Client: This site on a TerB family tellurite resistance protein from Bacteroidota mixes greasy helical surface with charges of both signs. How can a nanobody cover one while satisfying the other?
Target: MERRDYILDEIRKFGQMVLGLMGKLQRLKENALYHTAYSMADQEFESEAGFSLRMLSEMDRENLEAFLRNHPELSVENLELLADLMIEISDDPGCNQKNFLSVARILIEMATERDKTWSAERIGKLAFIEGKQLAV
Starting nanobody: EVQLVESGGGLVQPGGSLRLSCVGSGRLSDFYTIGWYRQAPGQEPEFLARIYSWGLTVYADSVKGRFTISRDLAKSTVYLQMDYLKPEDTAVYYCNANPYLSVEEAWGQGTQVTVSS

Modelled complex:
Amino acid sequence: MERRDYILDEIRKFGQMVLGLMGKLQRLKENALYHTAYSMADQEFESEAGFSLRMLSEMDRENLEAFLRNHPELSVENLELLADLMIEISDDPGCNQKNFLSVARILIEMATERDKTWSAERIGKLAFIEGKQLAV
Amino acid sequence: EVQLVESGGGLVQPGGSLRLSCVGSGRLSDFYTIGWYRQAPGQEPEFLARIYSWGLTVYADSVKGRFTISRDLAKSTVYLQMDYLKPEDTAVYYCNANPYLSVEEAWGQGTQVTVSS
């Protein structure tokens, strides 16, 4: 079994975990269970990923870059998924919205730097983040 | 298994409008993204618009300003409002969805839109 096959499996598992959390989050929010939804997402993410979203929210760009070098499961695709999750959780009154949105922006920018590709999705996400930051 | 059904296609004159609908077999909250593509005979499928579960909408440059994607969560329906239609918009229009809990995209069977005088 090649080392690359193991890494690809870890990438897939991480992405599936984040998508699953986002689906559970949306289902709970539809039932007006907002506090439960955000608490569940925060706790389950840390349990599955081995690190907390709050830890990420306190990192600057340099610390995020160092963190990513030690987490090969954070592929370009997973950086964008993680950014999407952080954008959604940034609406939790119990989190530092400014910090969550700042990290989400950096993650999308790093994904773009890694694959050298602009996309309508990334441009739209960055504009969405900017709009939320200005509304505060 | 996710099933998608498109409707609202038909014949329309240039400059006219149509609204396409896409109804899923599940709840819209089961999908990370829902979007629209079209394909004319002998051409590659063309992305048109996408809506994310958390509200972001994205459009292809070719339709931005003329087409609007929206959704009605209560009816489990996603819409594509198409204004200022041109003969070049003639194609089969497909709804596409990416569920949270599936590795495969789901596609509808398509609805024909024909723009002709």
């Amino acid at each position: 079994m090649e080392r690359r096959d193991y890494i690809l499996d870890e990438i897939r598992k991480f992405g599936q975990m984040v998508l699953g959390l986002m689906g559970k989050l949306q289902r709970l929010k539809e039932n007006a269970l907002y506090h439960t939804a955000y608490s569940m997402a925060d706790q389950e993410f840390e349990s599955e990923a081995g690190f907390s979203l709050r830890m990420l929210s306190e990192m600057d760009r340099e610390n995020l870059e160092a963190f990513l070098r030690n987490h090969p499961e954070l592929s370009v695709e997973n950086l964008e998924l993680l950014a999407d999750l952080m954008i959604e959780i940034s609406d939790d009154p119990g989190c530092n919205q400014k910090n969550f949105l700042s990290v989400a922006r950096i993650l999308i920018e790093m994904a773009t730097e890694r694959d050298k590709t602009w996309s309508a999705e990334r441009i739209g996400k960055l504009a969405f983040i900017e709009g939320k930051q200005l509304a505060v | 298994e996710v099933q998608l059904v498109e409707s609202g296609g038909g014949l329309v004159q240039p400059g006219g409008s149509l609204r396409l609908s896409c109804v899923g077999s599940g709840r819209l909250s089961d999908f990370y993204t829902i979007g629209w593509y079209r394909q004319a005979p002998g051409q590659e499928p063309e992305f048109l618009a996408r809506i994310y579960s958390w509200g972001l909408t994205v459009y292809a440059d070719s339709v931005k300003g003329r087409f609007t994607i929206s959704r009605d969560l209560a009816k489990s329906t996603v819409y594509l409002q198409m204004d200022y239609l041109k003969p070049e918009d003639t194609a089969v229009y497909y709804c596409n969805a990416n569920p949270y809990l599936s590795v495969e995209e789901a596609w509808g069977q398509g609805t024909q839109v024909t723009v002709s005088s």

Consultant: All structures and binding outcomes here are computed, not measured. Numbering runs sequentially along each chain, not by an antibody scheme.

Client: Binder W54 in CDR2 rests against target D84, I87, E88, K125 and F128; CDR3's E104 has no steady contact. Do W54→R and E104→D cost us binding?

Consultant: Yes, predicted binding falls sharply, with no reliable pose. Arginine may replace the ring poorly despite the nearby acids, though two changes share the blame.

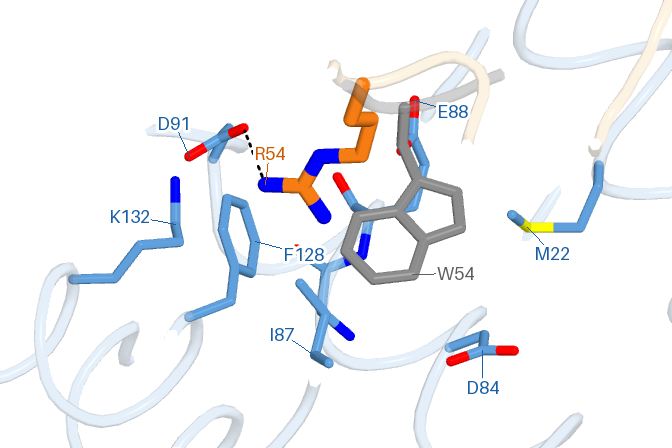
W54→R near target D84, I87 and F128, with the old side chain gray, the new orange and target residues blue. Dashes in these pictures mark polar contacts in a single prediction; only those that persist from model to model count as bonds in the text.

Client: Binder Y52 in CDR2 touches target E121 and K125. Do Y52→T and W54→Y make a better or worse binder?

Consultant: Much worse, by prediction, with no dependable pose. Both side chains shrink, possibly leaving gaps.

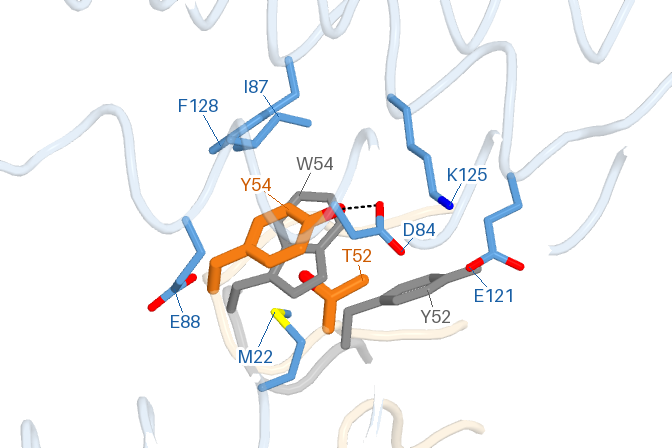
Y52→T and W54→Y near target D84, E121 and K125.

Client: Binder L101 in CDR3 only grazes target G20. Is the W54→Y, L101→Y variant stronger than the running best?

Consultant: Yes, it is predicted stronger and becomes the running best. Y54 hydrogen-bonds to target D84 and lies against I87 and F128. Y101 covers target G23 and hydrogen-bonds to K24's backbone, while binder Y52 gains a hydrogen bond to E121. Tyrosine's combination of ring and hydroxyl plausibly suits this mixed surface, though neither change is isolated.

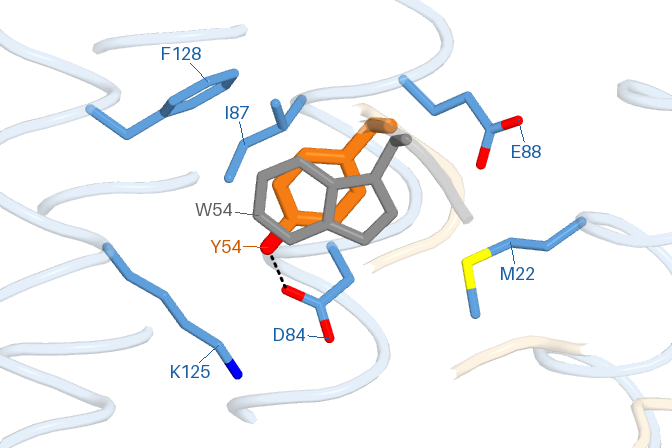
W54→Y near target D84, I87 and F128.

Client: Binder Y32 in CDR1 contacts target L19, M22 and L81 and hydrogen-bonds to D84. With Y32→F and E104→D, is the binder better?

Consultant: Yes, the prediction improves, and both carry forward. F32 keeps the packing without the hydrogen bond, so the hydroxyl seems dispensable here. D104 makes no steady contact, leaving the gain without a clear explanation.

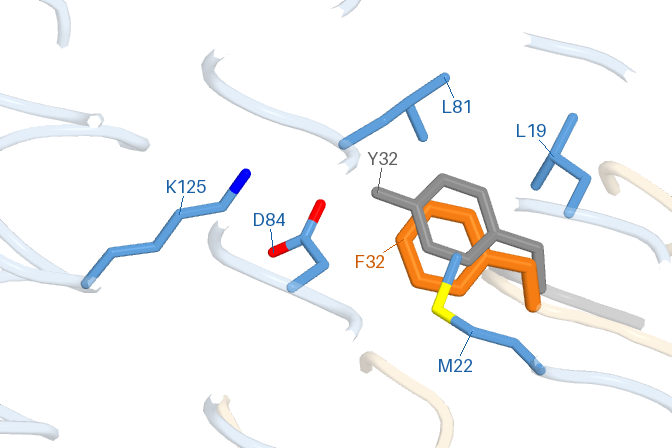
Y32→F near target L19, M22, L81 and D84.

Client: Binder F32 keeps that patch, and Y54 bonds to target D84. Do F32→Y and Y54→R cost us anything?

Consultant: Yes, a great deal of predicted binding, and the pose becomes uncertain. Y32 served earlier designs, so I suspect R54, now in two heavy losses.

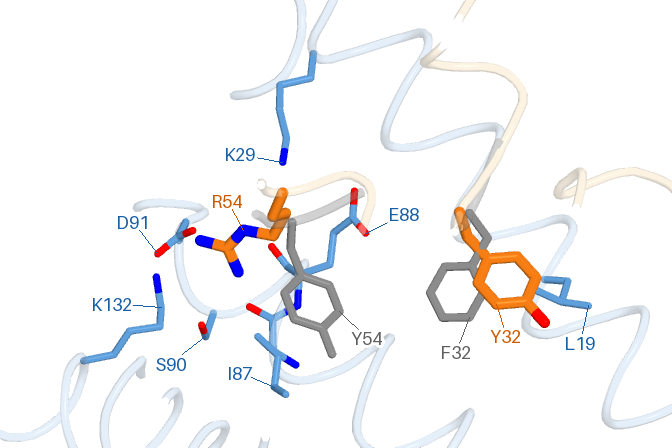
F32→Y and Y54→R, laid onto the earlier pose, near target L19, I87 and E88.

Client: Binder Y52 and Y54 hydrogen-bond to target E121 and D84. Are Y52→R and Y54→H for better or worse?

Consultant: Far worse in the model, which settles on no pose. Arginine might be repelled by target K125, and histidine might fall short of D84.

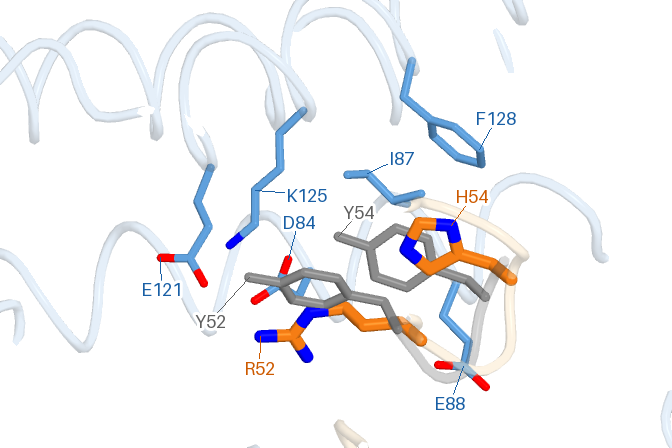
Y52→R and Y54→H, laid onto the earlier pose, near target D84, E121 and K125.

Client: Binder V58 in CDR2 touches target A120 and E121, near Y52's contacts. Is the Y52→T, V58→F variant stronger?

Consultant: No, it is predicted much weaker, without a trustworthy pose. T52 recurs from an earlier loss, suggesting the tyrosine matters, although F58 could also crowd the helix.

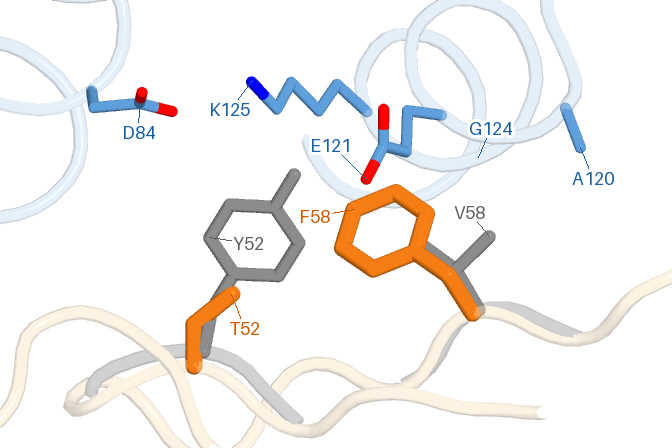
Y52→T and V58→F, laid onto the earlier pose, near target A120, E121 and K125.

Client: Binder Y54 meets target D84, I87 and F128; Y101 meets G20, G23 and K24. Does reverting with Y54→W and Y101→L beat the running best?

Consultant: No, it is far poorer by prediction, with no reliable pose. That supports the tyrosine pair, though contacts don't explain why restoring starting residues costs so much.

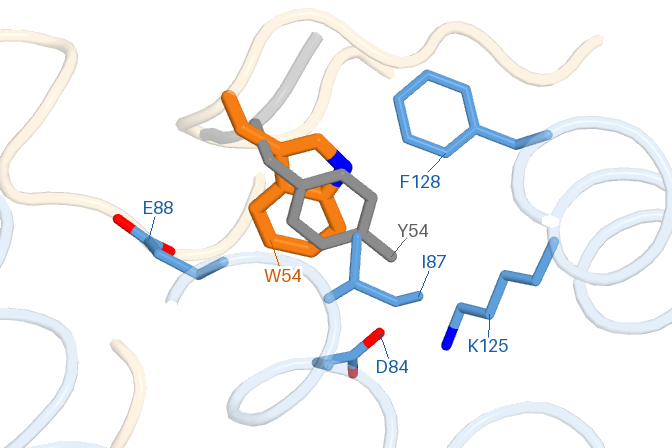
Y54→W, laid onto the earlier pose, near target D84, I87 and F128.

Client: In CDR2, binder R50 forms a salt bridge with target E121, and Y59 brushes A120. Do R50→Y and Y59→L cost binding?

Consultant: Yes, heavily in the prediction, leaving the pose unresolved. Losing the charge pair is the likelier cause, since Y59 contributes little contact.

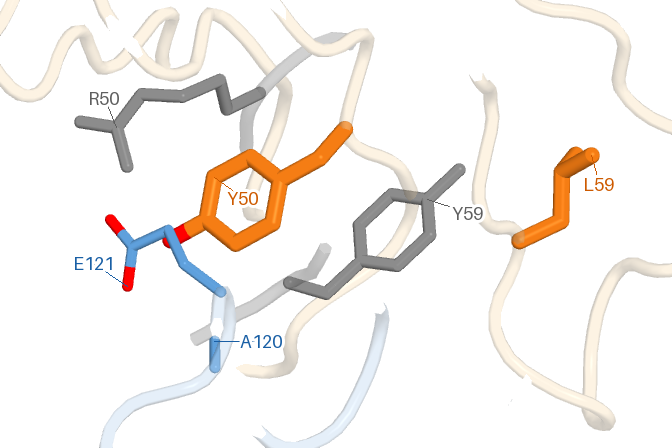
R50→Y and Y59→L near target A120 and E121.

Client: Binder S29 in CDR1 hydrogen-bonds to target E30 in the starting design; CDR2's L56 lies against G124, K125 and F128. Do S29→H and L56→I help or hurt?

Consultant: They hurt predicted binding greatly, and no firm pose emerges. Isoleucine branches nearer the backbone and may fit poorly, but histidine's bulk could also matter.

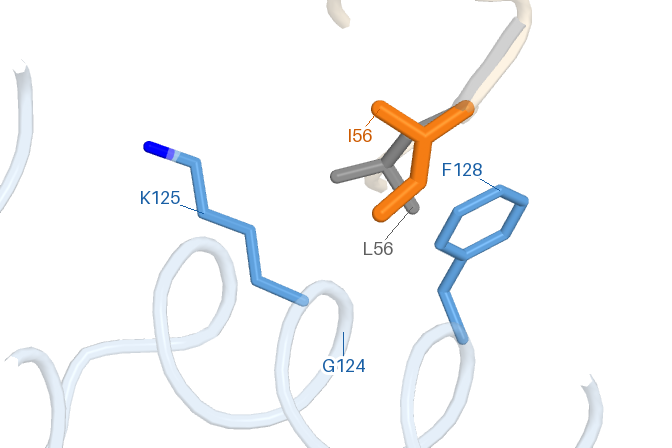
L56→I near target G124, K125 and F128.

Client: Binder R27 in CDR1 pairs with target E30 but sits near the target's own, like-charged R27. Is R27→K with Y52→G stronger?

Consultant: No, far weaker as modelled, with no convincing pose. Lysine preserves the charge, whereas glycine strips away the side chain meeting target E121 and K125, making it the likelier cause.

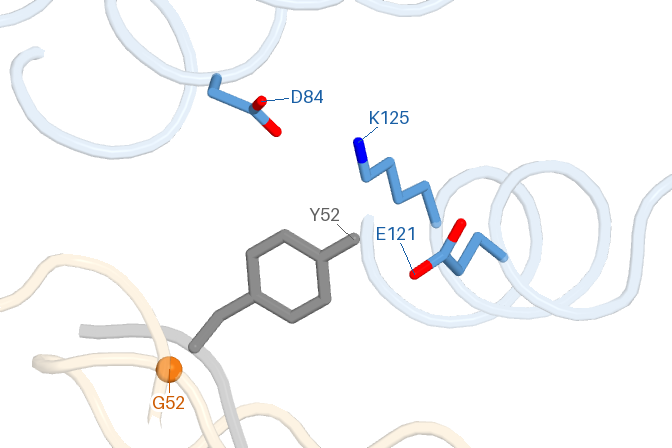
Y52→G, laid onto the earlier pose, near target E121 and K125.

Client: Binder L56 covers target G124, and Y101 covers G20 and G23. Is the L56→I, Y101→H version better?

Consultant: No, it is predicted much poorer, its placement uncertain. A second loss involving I56 hints that leucine's shape matters, though H101 also offers less surface.

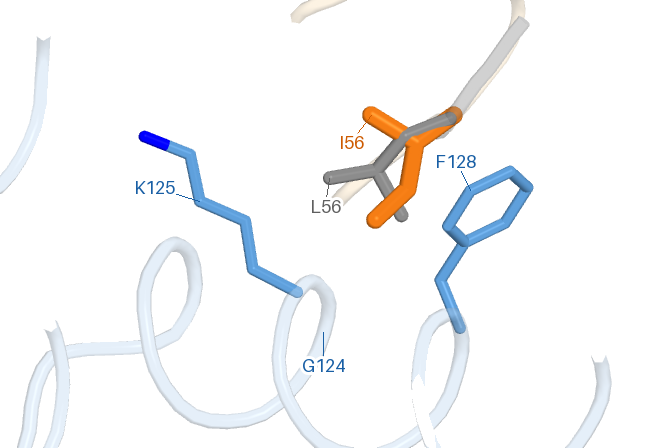
L56→I near target G124, K125 and F128.

Client: Binder Y100 in CDR3 lies across target L19, M22, G23 and Q26. Does Y100→I, with L56→E at the G124 patch, cost us?

Consultant: Yes, computed binding drops steeply, with no dependable pose. Glutamate may bury a charge beside target F128, and isoleucine lacks the broad ring.

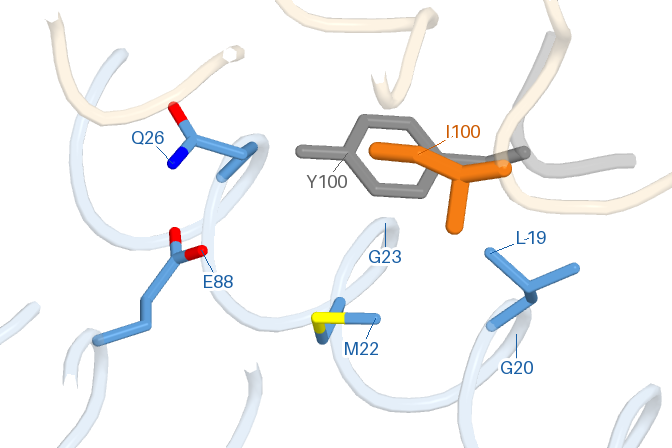
Y100→I, laid onto the earlier pose, near target L19, M22, G23 and Q26.

Client: Does Y100→N alone, at that same patch, make a better or worse binder?

Consultant: A far worse one, by prediction. N100 touches target G23 and makes a backbone-to-backbone hydrogen bond with G20, but loses L19, M22 and Q26. The like-charge contact between the two R27s also disappears. This single change suggests that the ring's coverage matters more than those compensations.

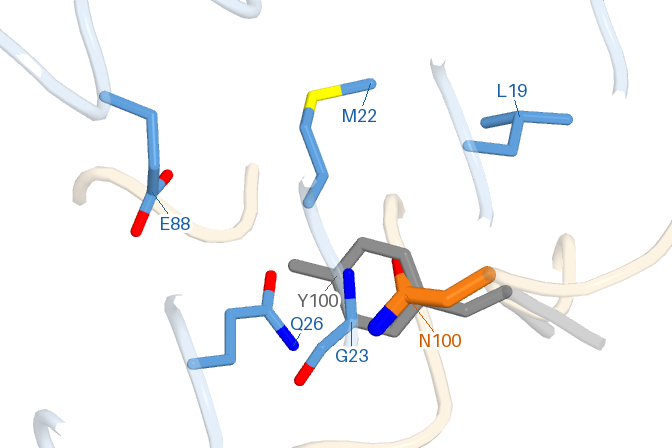
Y100→N near target L19, M22, G23 and Q26.

Client: Binder T33 in CDR1 has no steady target contact. Is T33→S stronger than the running best?

Consultant: Yes, it is predicted stronger and is kept. S33 makes no steady contact either, but binder framework residue F47 now meets target A120 and E121, and Y101 gains a backbone hydrogen bond to Q16, while F32 leaves L81. Removing a methyl group may let the loops settle differently.

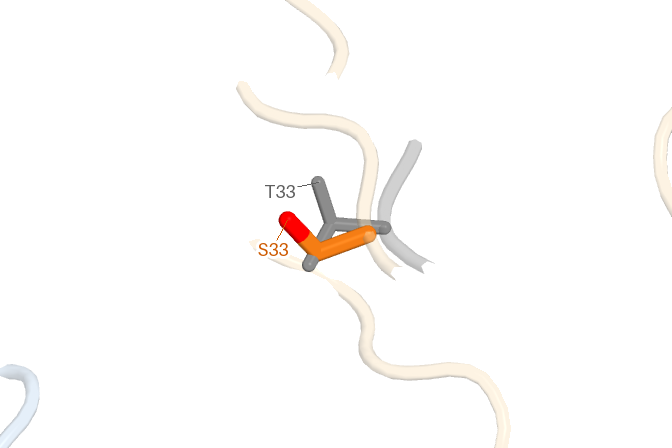
T33→S, with no target residue close enough to draw.

Client: Which design is best overall?

Consultant: This one, carrying Y32→F, T33→S, W54→Y, L101→Y and E104→D. It is predicted to bind far better than the start, with a confidently modelled interface.
Final nanobody: EVQLVESGGGLVQPGGSLRLSCVGSGRLSDFFSIGWYRQAPGQEPEFLARIYSYGLTVYADSVKGRFTISRDLAKSTVYLQMDYLKPEDTAVYYCNANPYYSVDEAWGQGTQVTVSS

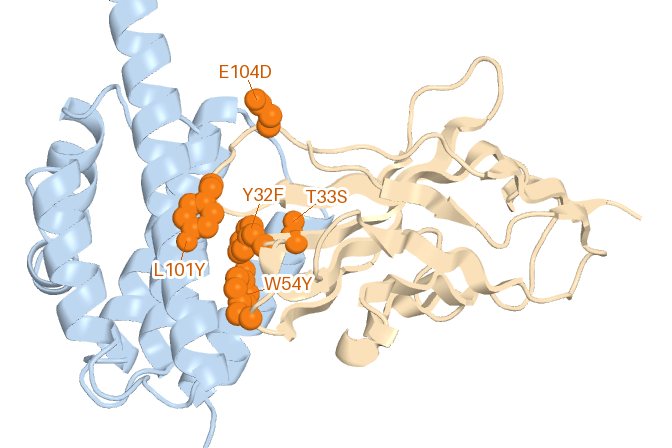
The final complex, target pale blue and binder pale orange, with changed side chains as orange spheres.

Client: What does this target want from a binder?

Consultant: The predictions favor aromatic coverage with polar partners alongside. Binder F32 and Y100 cover the helix around target M22. Y52 and Y54 combine packing with hydrogen bonds to target E121 and D84, while L56 and V58 supply aliphatic contact around G124 and A120.

In the final model, binder R50, D30 and D104 pair with target E121, R27 and R12. Binder residues 101 to 103 make backbone hydrogen bonds to target Q16, V103 touches L19, and serine is favored over threonine at 33.

The predictions argue against asparagine at binder position 100. Less certainly, because those changes came in pairs, they disfavor replacing R50, Y52 or L56, or putting arginine or histidine at 54.